Substitutions in a minibinder designed against a Clp protease subunit

The target is the ATP-dependent Clp protease proteolytic subunit from Streptacidiphilus.

Target sequence: MPTDRLRDPFREQLLEQRVVTLTGPLDDTACAEAAAELLHLDRADPGRELSLYLNSSGGALTPLLGLVDVVRSLACPVQTVCLGHAERTAAVLLAVGTPGRRVVMPQARLLLAHPSPETEPDGHPLAAEELMHHADSWERRLRAVEALLAEVTGTSVERVRHDLEHGLAMGAEQAVGYGLADTIGRRPPNG

Starting binder sequence: MTRKERIRAAFMDELWAKLINQVRPVRKLERESGDHALAIRLTNEHIADQYRRAREQDARLAQ

Predicted starting complex, target first:
Amino acid sequence: MPTDRLRDPFREQLLEQRVVTLTGPLDDTACAEAAAELLHLDRADPGRELSLYLNSSGGALTPLLGLVDVVRSLACPVQTVCLGHAERTAAVLLAVGTPGRRVVMPQARLLLAHPSPETEPDGHPLAAEELMHHADSWERRLRAVEALLAEVTGTSVERVRHDLEHGLAMGAEQAVGYGLADTIGRRPPNG
Amino acid sequence: MTRKERIRAAFMDELWAKLINQVRPVRKLERESGDHALAIRLTNEHIADQYRRAREQDARLAQ
């Protein structure tokens, strides 16, 4: 079974072509590695487009928001490409790509829905006030995602909140119509 | 981690997610009413329920 320390040779070849890949869960490790790769590529050739390939059901909200900050801080234009699926936090990553450069493949599936709250790390007994503080923090992060999606899609925050709360599945045409992407591609770039 | 430990960890993660989402409306109620004591009481009821459900899961895993 491969570990984080055994690099996929295709991943390394794609990095040489300025393509960062996110397949599978978007946990702390995946988001941190993607952020480092994006920053490295941005520094290596500032202003030259880089691509972020997505095939993921999403993951935790806090590492996503950190990765979004990185993506939006780059000097390079960022192409985002949804291959098989982009759900929950992965749909947010698709939508924060550089306007005009956000691509969904024809058979891609997208889902807008709230992510699950992050696991309490220590398992300590909770006082009610501590738990209420955690609930407030989670609420603020959910509102931040809603505001971000409304900004990058042009959809009202009220509609975004509704769709995230109830779940909204979309195909490629619907995703472009919603503003999550700009175009439907035929096949992923060979980077 | 053993298989039972993994099953328990996943169950506790689900309980935590449920607990957080149960407390969000309590906070809304508190903001609207100003009644902090009620919010504390309702939150403690949710915490007690979480502990009860965790004990029930531990009993099931012990069988």
């Amino acid at each position: 079974m491969p570990t984080d320390r055994l690099r996929d040779p295709f991943r390394e070849q794609l990095l040489e072509q300025r393509v960062v890949t996110l397949t599978g869960p978007l946990d702390d490790t995946a988001c941190a590695e993607a952020a480092a790769e994006l920053l490295h590529l941005d520094r290596a050739d500032p202003g030259r487009e880089l691509s972020l390939y997505l095939n993921s059901s999403g993951g935790a909200l806090t590492p996503l928001l950190g990765l979004v900050d990185v993506v939006r801080s780059l000097a390079c234009p960022v192409q985002t490409v949804c291959l098989g699926h982009a759900e929950r936090t992965a749909a947010v990553l698709l939508a924060v790509g550089t306007p005009g450069r956000r691509v969904v493949m024809p058979q891609a599936r997208l889902l807008l829905a709230h992510p699950s709250p992050e696991t309490e790390p220590d398992g300590h007994p909770l006082a009610a006030e501590e738990l209420m503080h955690h609930a407030d923090s989670w609420e603020r992060r959910l509102r931040a995602v809603e505001a971000l999606l409304a900004e990058v899609t042009g959809t009202s925050v009220e509609r975004v909140r509704h769709d995230l709360e109830h779940g909204l599945a979309m195909g490629a045409e619907q995703a472009v119509g919603y503003g999550l992407a700009d175009t439907i591609g035929r096949r992923p770039p060979n980077g | 981690m053993t298989r039972k430990e993994r099953i328990r960890a996943a169950f506790m993660d689900e309980l935590w997610a449920k607990l957080i989402n149960q407390v969000r409306p309590v906070r809304k109620l508190e903001r609207e009413s100003g009644d902090h004591a009620l919010a504390i009481r309702l939150t403690n009821e949710h915490i007690a329920d979480q502990y009860r459900r965790a004990r029930e899961q531990d009993a099931r895993l012990a069988q």

All structures and binding outcomes described here come from computation, not from measurement.

(1) The first candidate carries I47L in helix 2 of the binder, where Ile47 rests against target Ala128 and Leu131. The substitution is predicted to weaken binding greatly and is dropped. The binder cannot be placed reliably on the target, so no new contacts are available to explain the result.

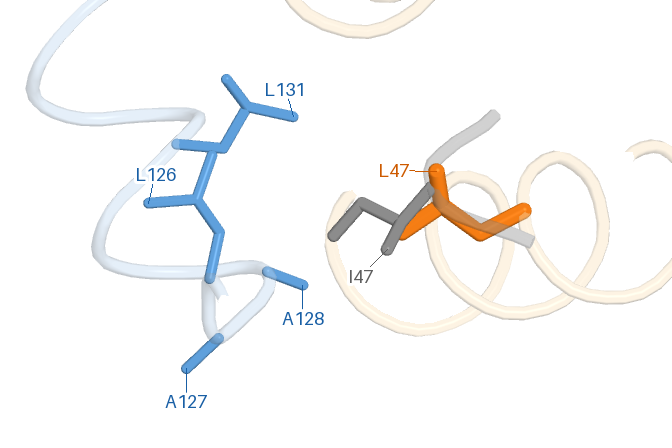
I47L overlaid on the earlier pose, with the old side chain in gray, the new one in orange, and target residues including Ala128 and Leu131 in blue. Dashes in these pictures mark polar contacts in a single prediction; the discussion ignores those that don't recur across predictions.

(2) R24M replaces a helix 1 arginine that forms a salt bridge with target Glu139 and lies near target Arg143. The modelled interface improves, and the substitution is carried forward. Met24 lies against target Ala135, Trp138, Glu139 and Leu142. Nonpolar packing and relief of the repulsion between the arginines probably outweigh the lost charge pair, and binder Arg31 now pairs with Glu139 instead.

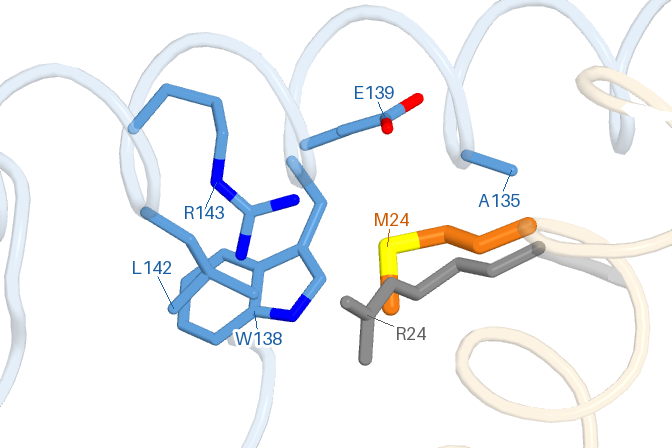
R24M with target Ala135, Trp138, Glu139, Leu142 and Arg143.

(3) I20A changes a helix 1 residue that touches target Pro117, His134, Ala135 and Trp138. Relative to the best design so far, it is expected to hurt badly, and Ile20 stays. No dependable binding arrangement emerges, plausibly because alanine is too small to cover this largely nonpolar patch.

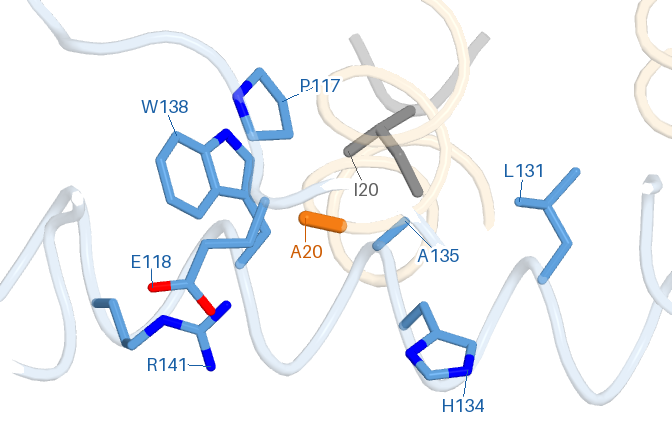
I20A overlaid on the earlier pose, near target Pro117, His134, Ala135 and Trp138.

(4) I47L is now made in the Met24 design, where Ile47 meets target Pro125, Ala128 and Leu131. It is predicted to be harmless but brings no gain and is not kept. Leu47 contacts only Leu131. The contrast with the first candidate suggests that tolerance for leucine depends on the rest of the interface.

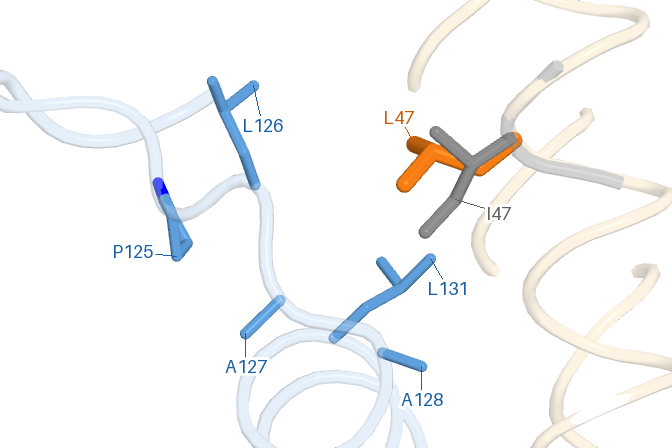
I47L with target Pro125, Ala128 and Leu131.

(5) I47V puts valine at the same site, opposite target Pro125, Ala128 and Leu131. The modelled interface deteriorates, so Ile47 is retained. Val47 touches target Leu126 instead, while binder Ile20 loses target Ala135 and binder Val23 loses target Leu131. The shorter side chain may shift how both helices sit.

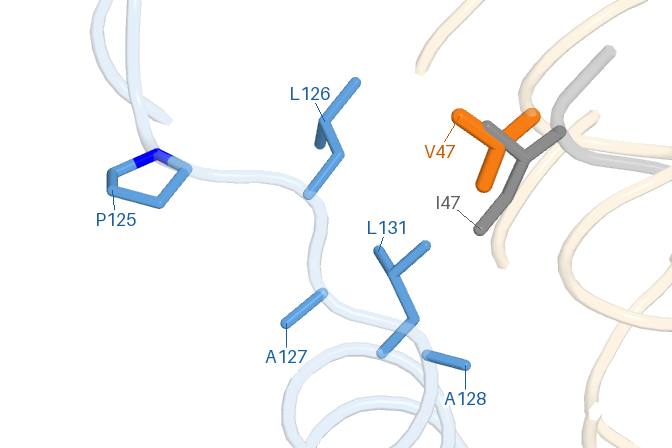
I47V with target Pro125, Leu126, Ala128 and Leu131.

(6) Y51I exchanges a helix 2 tyrosine that leans on target Pro125. This candidate is predicted to weaken binding sharply and is set aside. Its position on the target is uncertain, but a branched side chain may substitute poorly for a flat ring against proline.

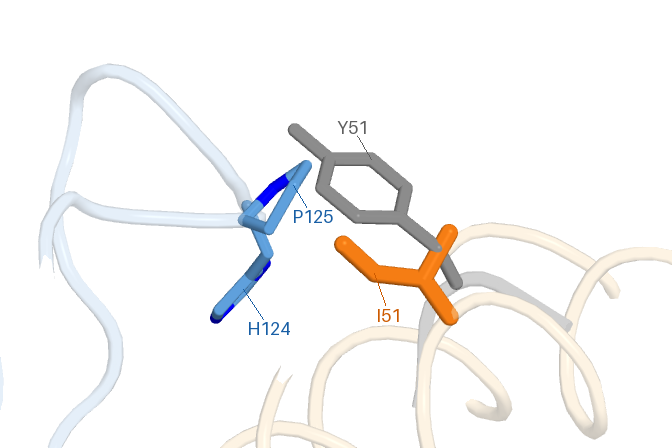
Y51I with target His124 and Pro125.

(7) R31Q alters a helix 1 arginine that forms salt bridges with target Asp136 and Glu139. It is predicted to be very harmful, and Arg31 remains. The model gives no trustworthy complex. Neutral glutamine presumably cannot replace a positive charge beside these two carboxylates.

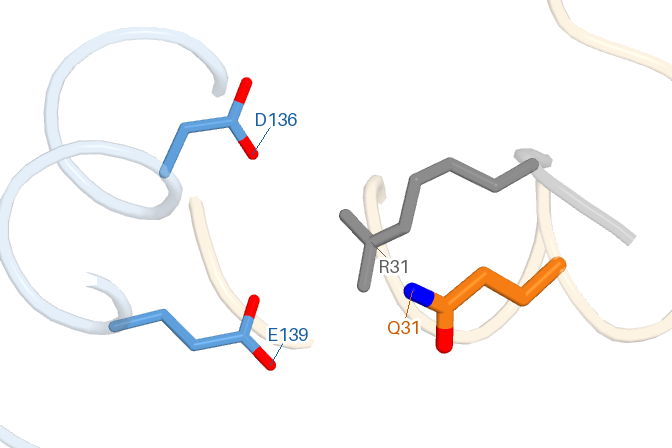
R31Q overlaid on the earlier pose, near target Asp136 and Glu139.

(8) E30D shortens a helix 1 glutamate that only grazes target Met132. The substitution is expected to hurt severely and is discarded. The binder has no well-defined placement, which the marginal contact of Glu30 does not explain.

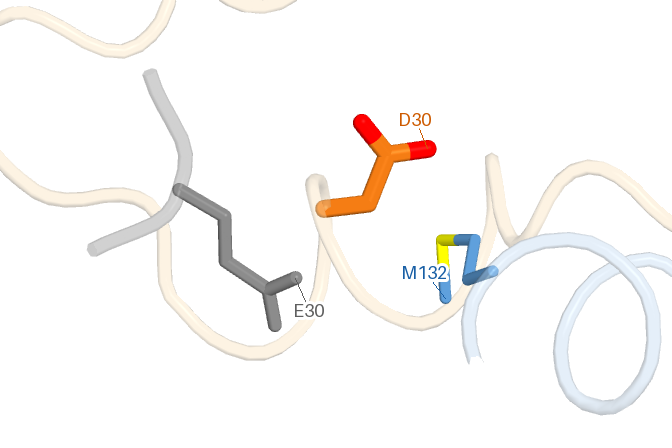
E30D overlaid on the earlier pose, near target Met132.

(9) E30M places a nonpolar side chain at the same position, at the edge of target Met132. It too is predicted to weaken binding greatly, so Glu30 stays. Again no reliable complex results. Methionine suits helices well, so aspartate's poor helix propensity cannot account for both outcomes; glutamate may instead support the binder's own structure through its charge.

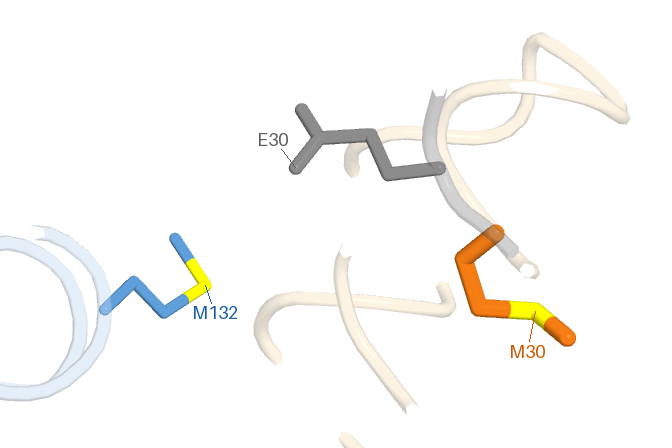
E30M overlaid on the earlier pose, near target Met132.

(10) R27K swaps a helix 1 arginine that lies along target Met132 and forms a salt bridge with target Asp136. Predicted binding is essentially unchanged, and Arg27 is kept. Lys27 touches both residues without the salt bridge, and binder Ala39 replaces binder Ile40 against Met132. A long, positive side chain may be sufficient here.

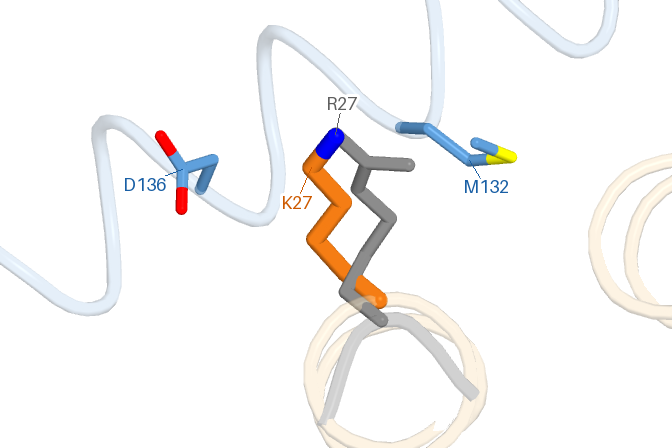
R27K with target Met132 and Asp136.

(11) D13K reverses the charge of a helix 1 residue in contact with target Thr119. It is predicted to be helpful and joins R24M in the best design so far. Lys13 touches the same threonine, so direct contacts do not explain the gain. A positive charge may better suit this acidic target loop, which includes Glu118, Glu120 and Asp122.

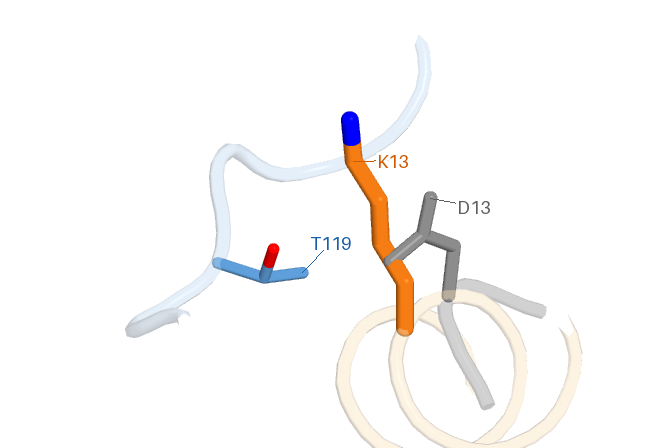
D13K with target Thr119.

(12) N21Y replaces a helix 1 asparagine that sits against target Pro117. The substitution is predicted to strengthen binding and is adopted. Tyr21 contacts target His114, Pro117 and Trp138, and forms hydrogen bonds with Trp138 and the backbone of target Pro115. A broad ring with a polar tip appears to more than compensate for binder Met24 losing contact with Trp138.

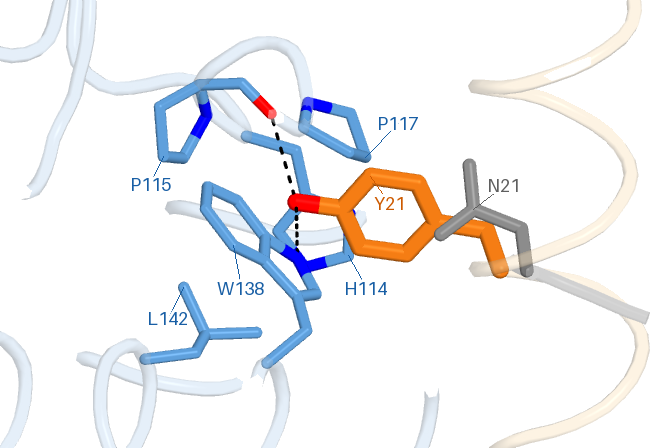
N21Y with target His114, Pro115, Pro117 and Trp138.

(13) Q50Y changes a helix 2 glutamine that has no persistent contact with the target. The modelled interface improves, making this candidate the best design so far. Tyr50 reaches target Leu126, as does binder Ile47. Binder Tyr51 moves from target Pro125 to Leu126 and forms a hydrogen bond with its backbone. Enclosing this loop leucine is the likely benefit.

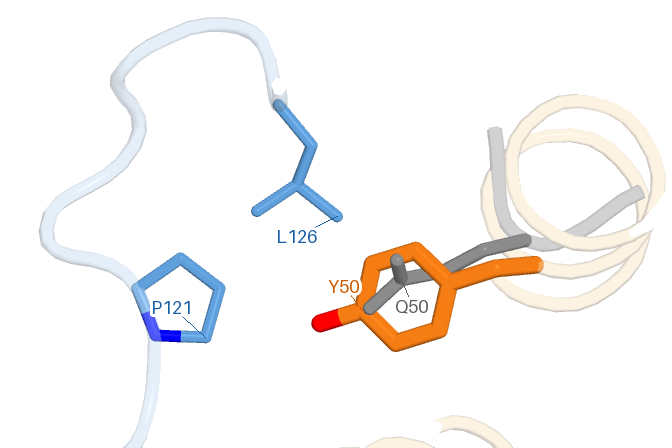
Q50Y with target Pro121 and Leu126.

(14) W16Q exchanges a helix 1 tryptophan that spans target Thr119, Glu120, Leu126 and Leu131. It is expected to make little difference and is not carried forward. Gln16 keeps Thr119 and Glu120 and forms a hydrogen bond with the Glu120 backbone. Binder Arg8 gains a salt bridge with target Asp122, while binder Thr43 loses Leu131. The polar gains may offset the lost packing.

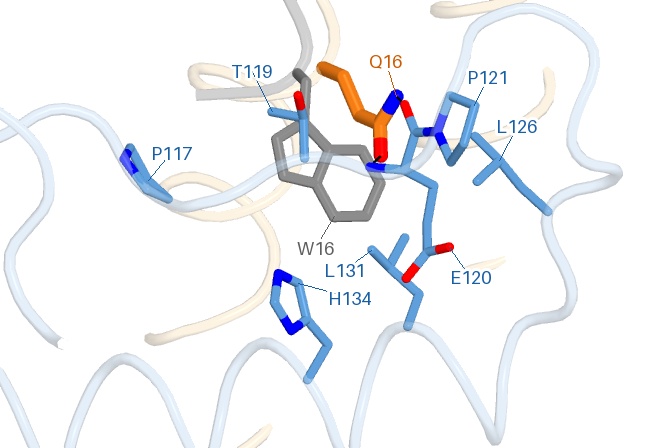
W16Q with target Thr119, Glu120, Leu126 and Leu131.

(15) Y21D replaces the tyrosine that now touches target His114, Pro117, Trp138 and Leu142, with hydrogen bonds to target Pro115 and Trp138. It is predicted to be harmful, and Tyr21 is retained. Asp21 makes no lasting contact, probably because it is too short and polar for this surface. Binder Met24 regains Trp138 and Leu142, apparently without making up the loss.

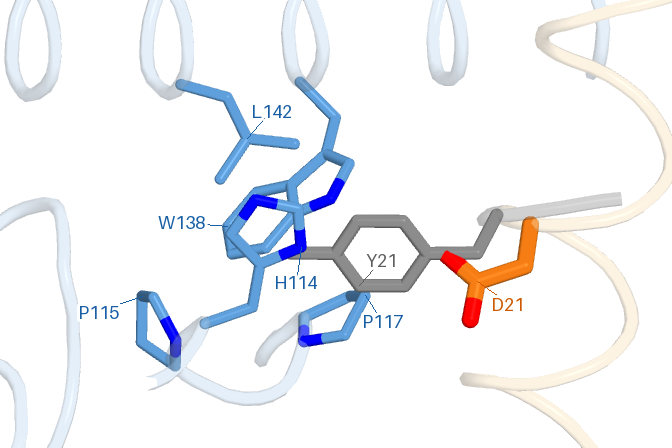
Y21D with target His114, Pro115, Pro117, Trp138 and Leu142.

(16) L19F introduces a ring in helix 1, where Leu19 meets target Leu131. The modelled interface deteriorates markedly, and Leu19 stays. Phe19 still touches Leu131, so the contacts offer no clear explanation. The bulkier ring may fit poorly among the other binder side chains gathered there.

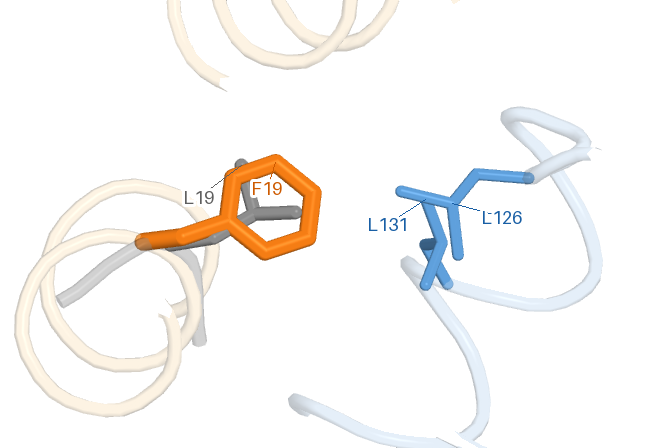
L19F with target Leu126 and Leu131.

(17) A9N alters a helix 1 alanine that makes no stable contact with the target. It is predicted to be harmless, without benefit, and is not adopted. Asn9 does not engage the target either, consistent with a position outside the interface.

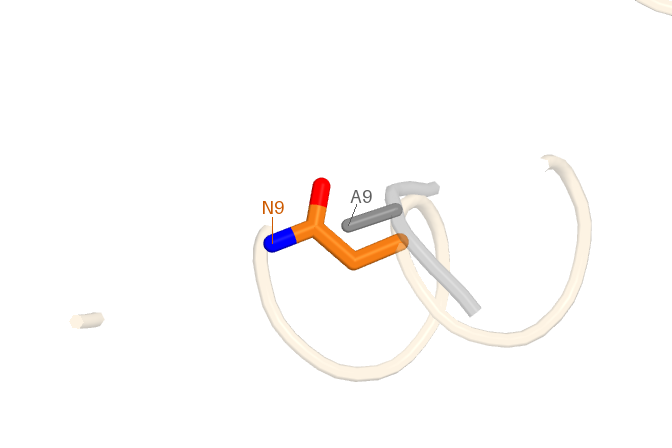
A9N, with no target residue near enough to be drawn.

The best design overall comes from candidate 13. It carries D13K/N21Y/R24M/Q50Y and is predicted to bind far better than the starting design, with a confidently modelled interface.

Final binder sequence: MTRKERIRAAFMKELWAKLIYQVMPVRKLERESGDHALAIRLTNEHIADYYRRAREQDARLAQ

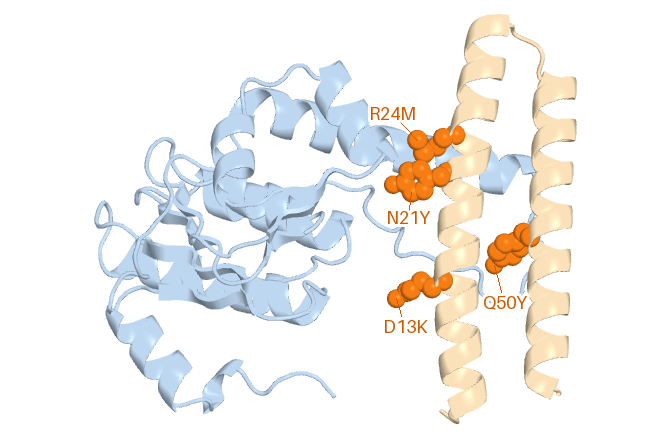
The final complex, with the target in pale blue, the binder in pale orange and the D13K/N21Y/R24M/Q50Y side chains as orange spheres.

The predictions favor a binder that covers the nonpolar face of the target helix from Ala128 to Leu142. Binder Leu19, Ile20, Val23, Ile40, Thr43 and Ile47 form this core, and size matters where tested: alanine at 20, valine at 47 and phenylalanine at 19 are disfavored, while leucine at 47 is neutral at best. Methionine is preferred to arginine at 24, near target Arg143. Tyrosines suit the adjoining loop, with binder Tyr21 beside target Pro115, Pro117 and Trp138, and binder Tyr50 and Tyr51 on target Leu126.

The predictions also favor positive side chains at binder positions 27 and 31, facing target Asp136 and Glu139, and lysine over aspartate at 13. Position 16 accepts tryptophan or glutamine, and position 9 alanine or asparagine. They argue against aspartate at 21, glutamine at 31, isoleucine at 51, and aspartate or methionine in place of Glu30, even though that residue scarcely reaches the target.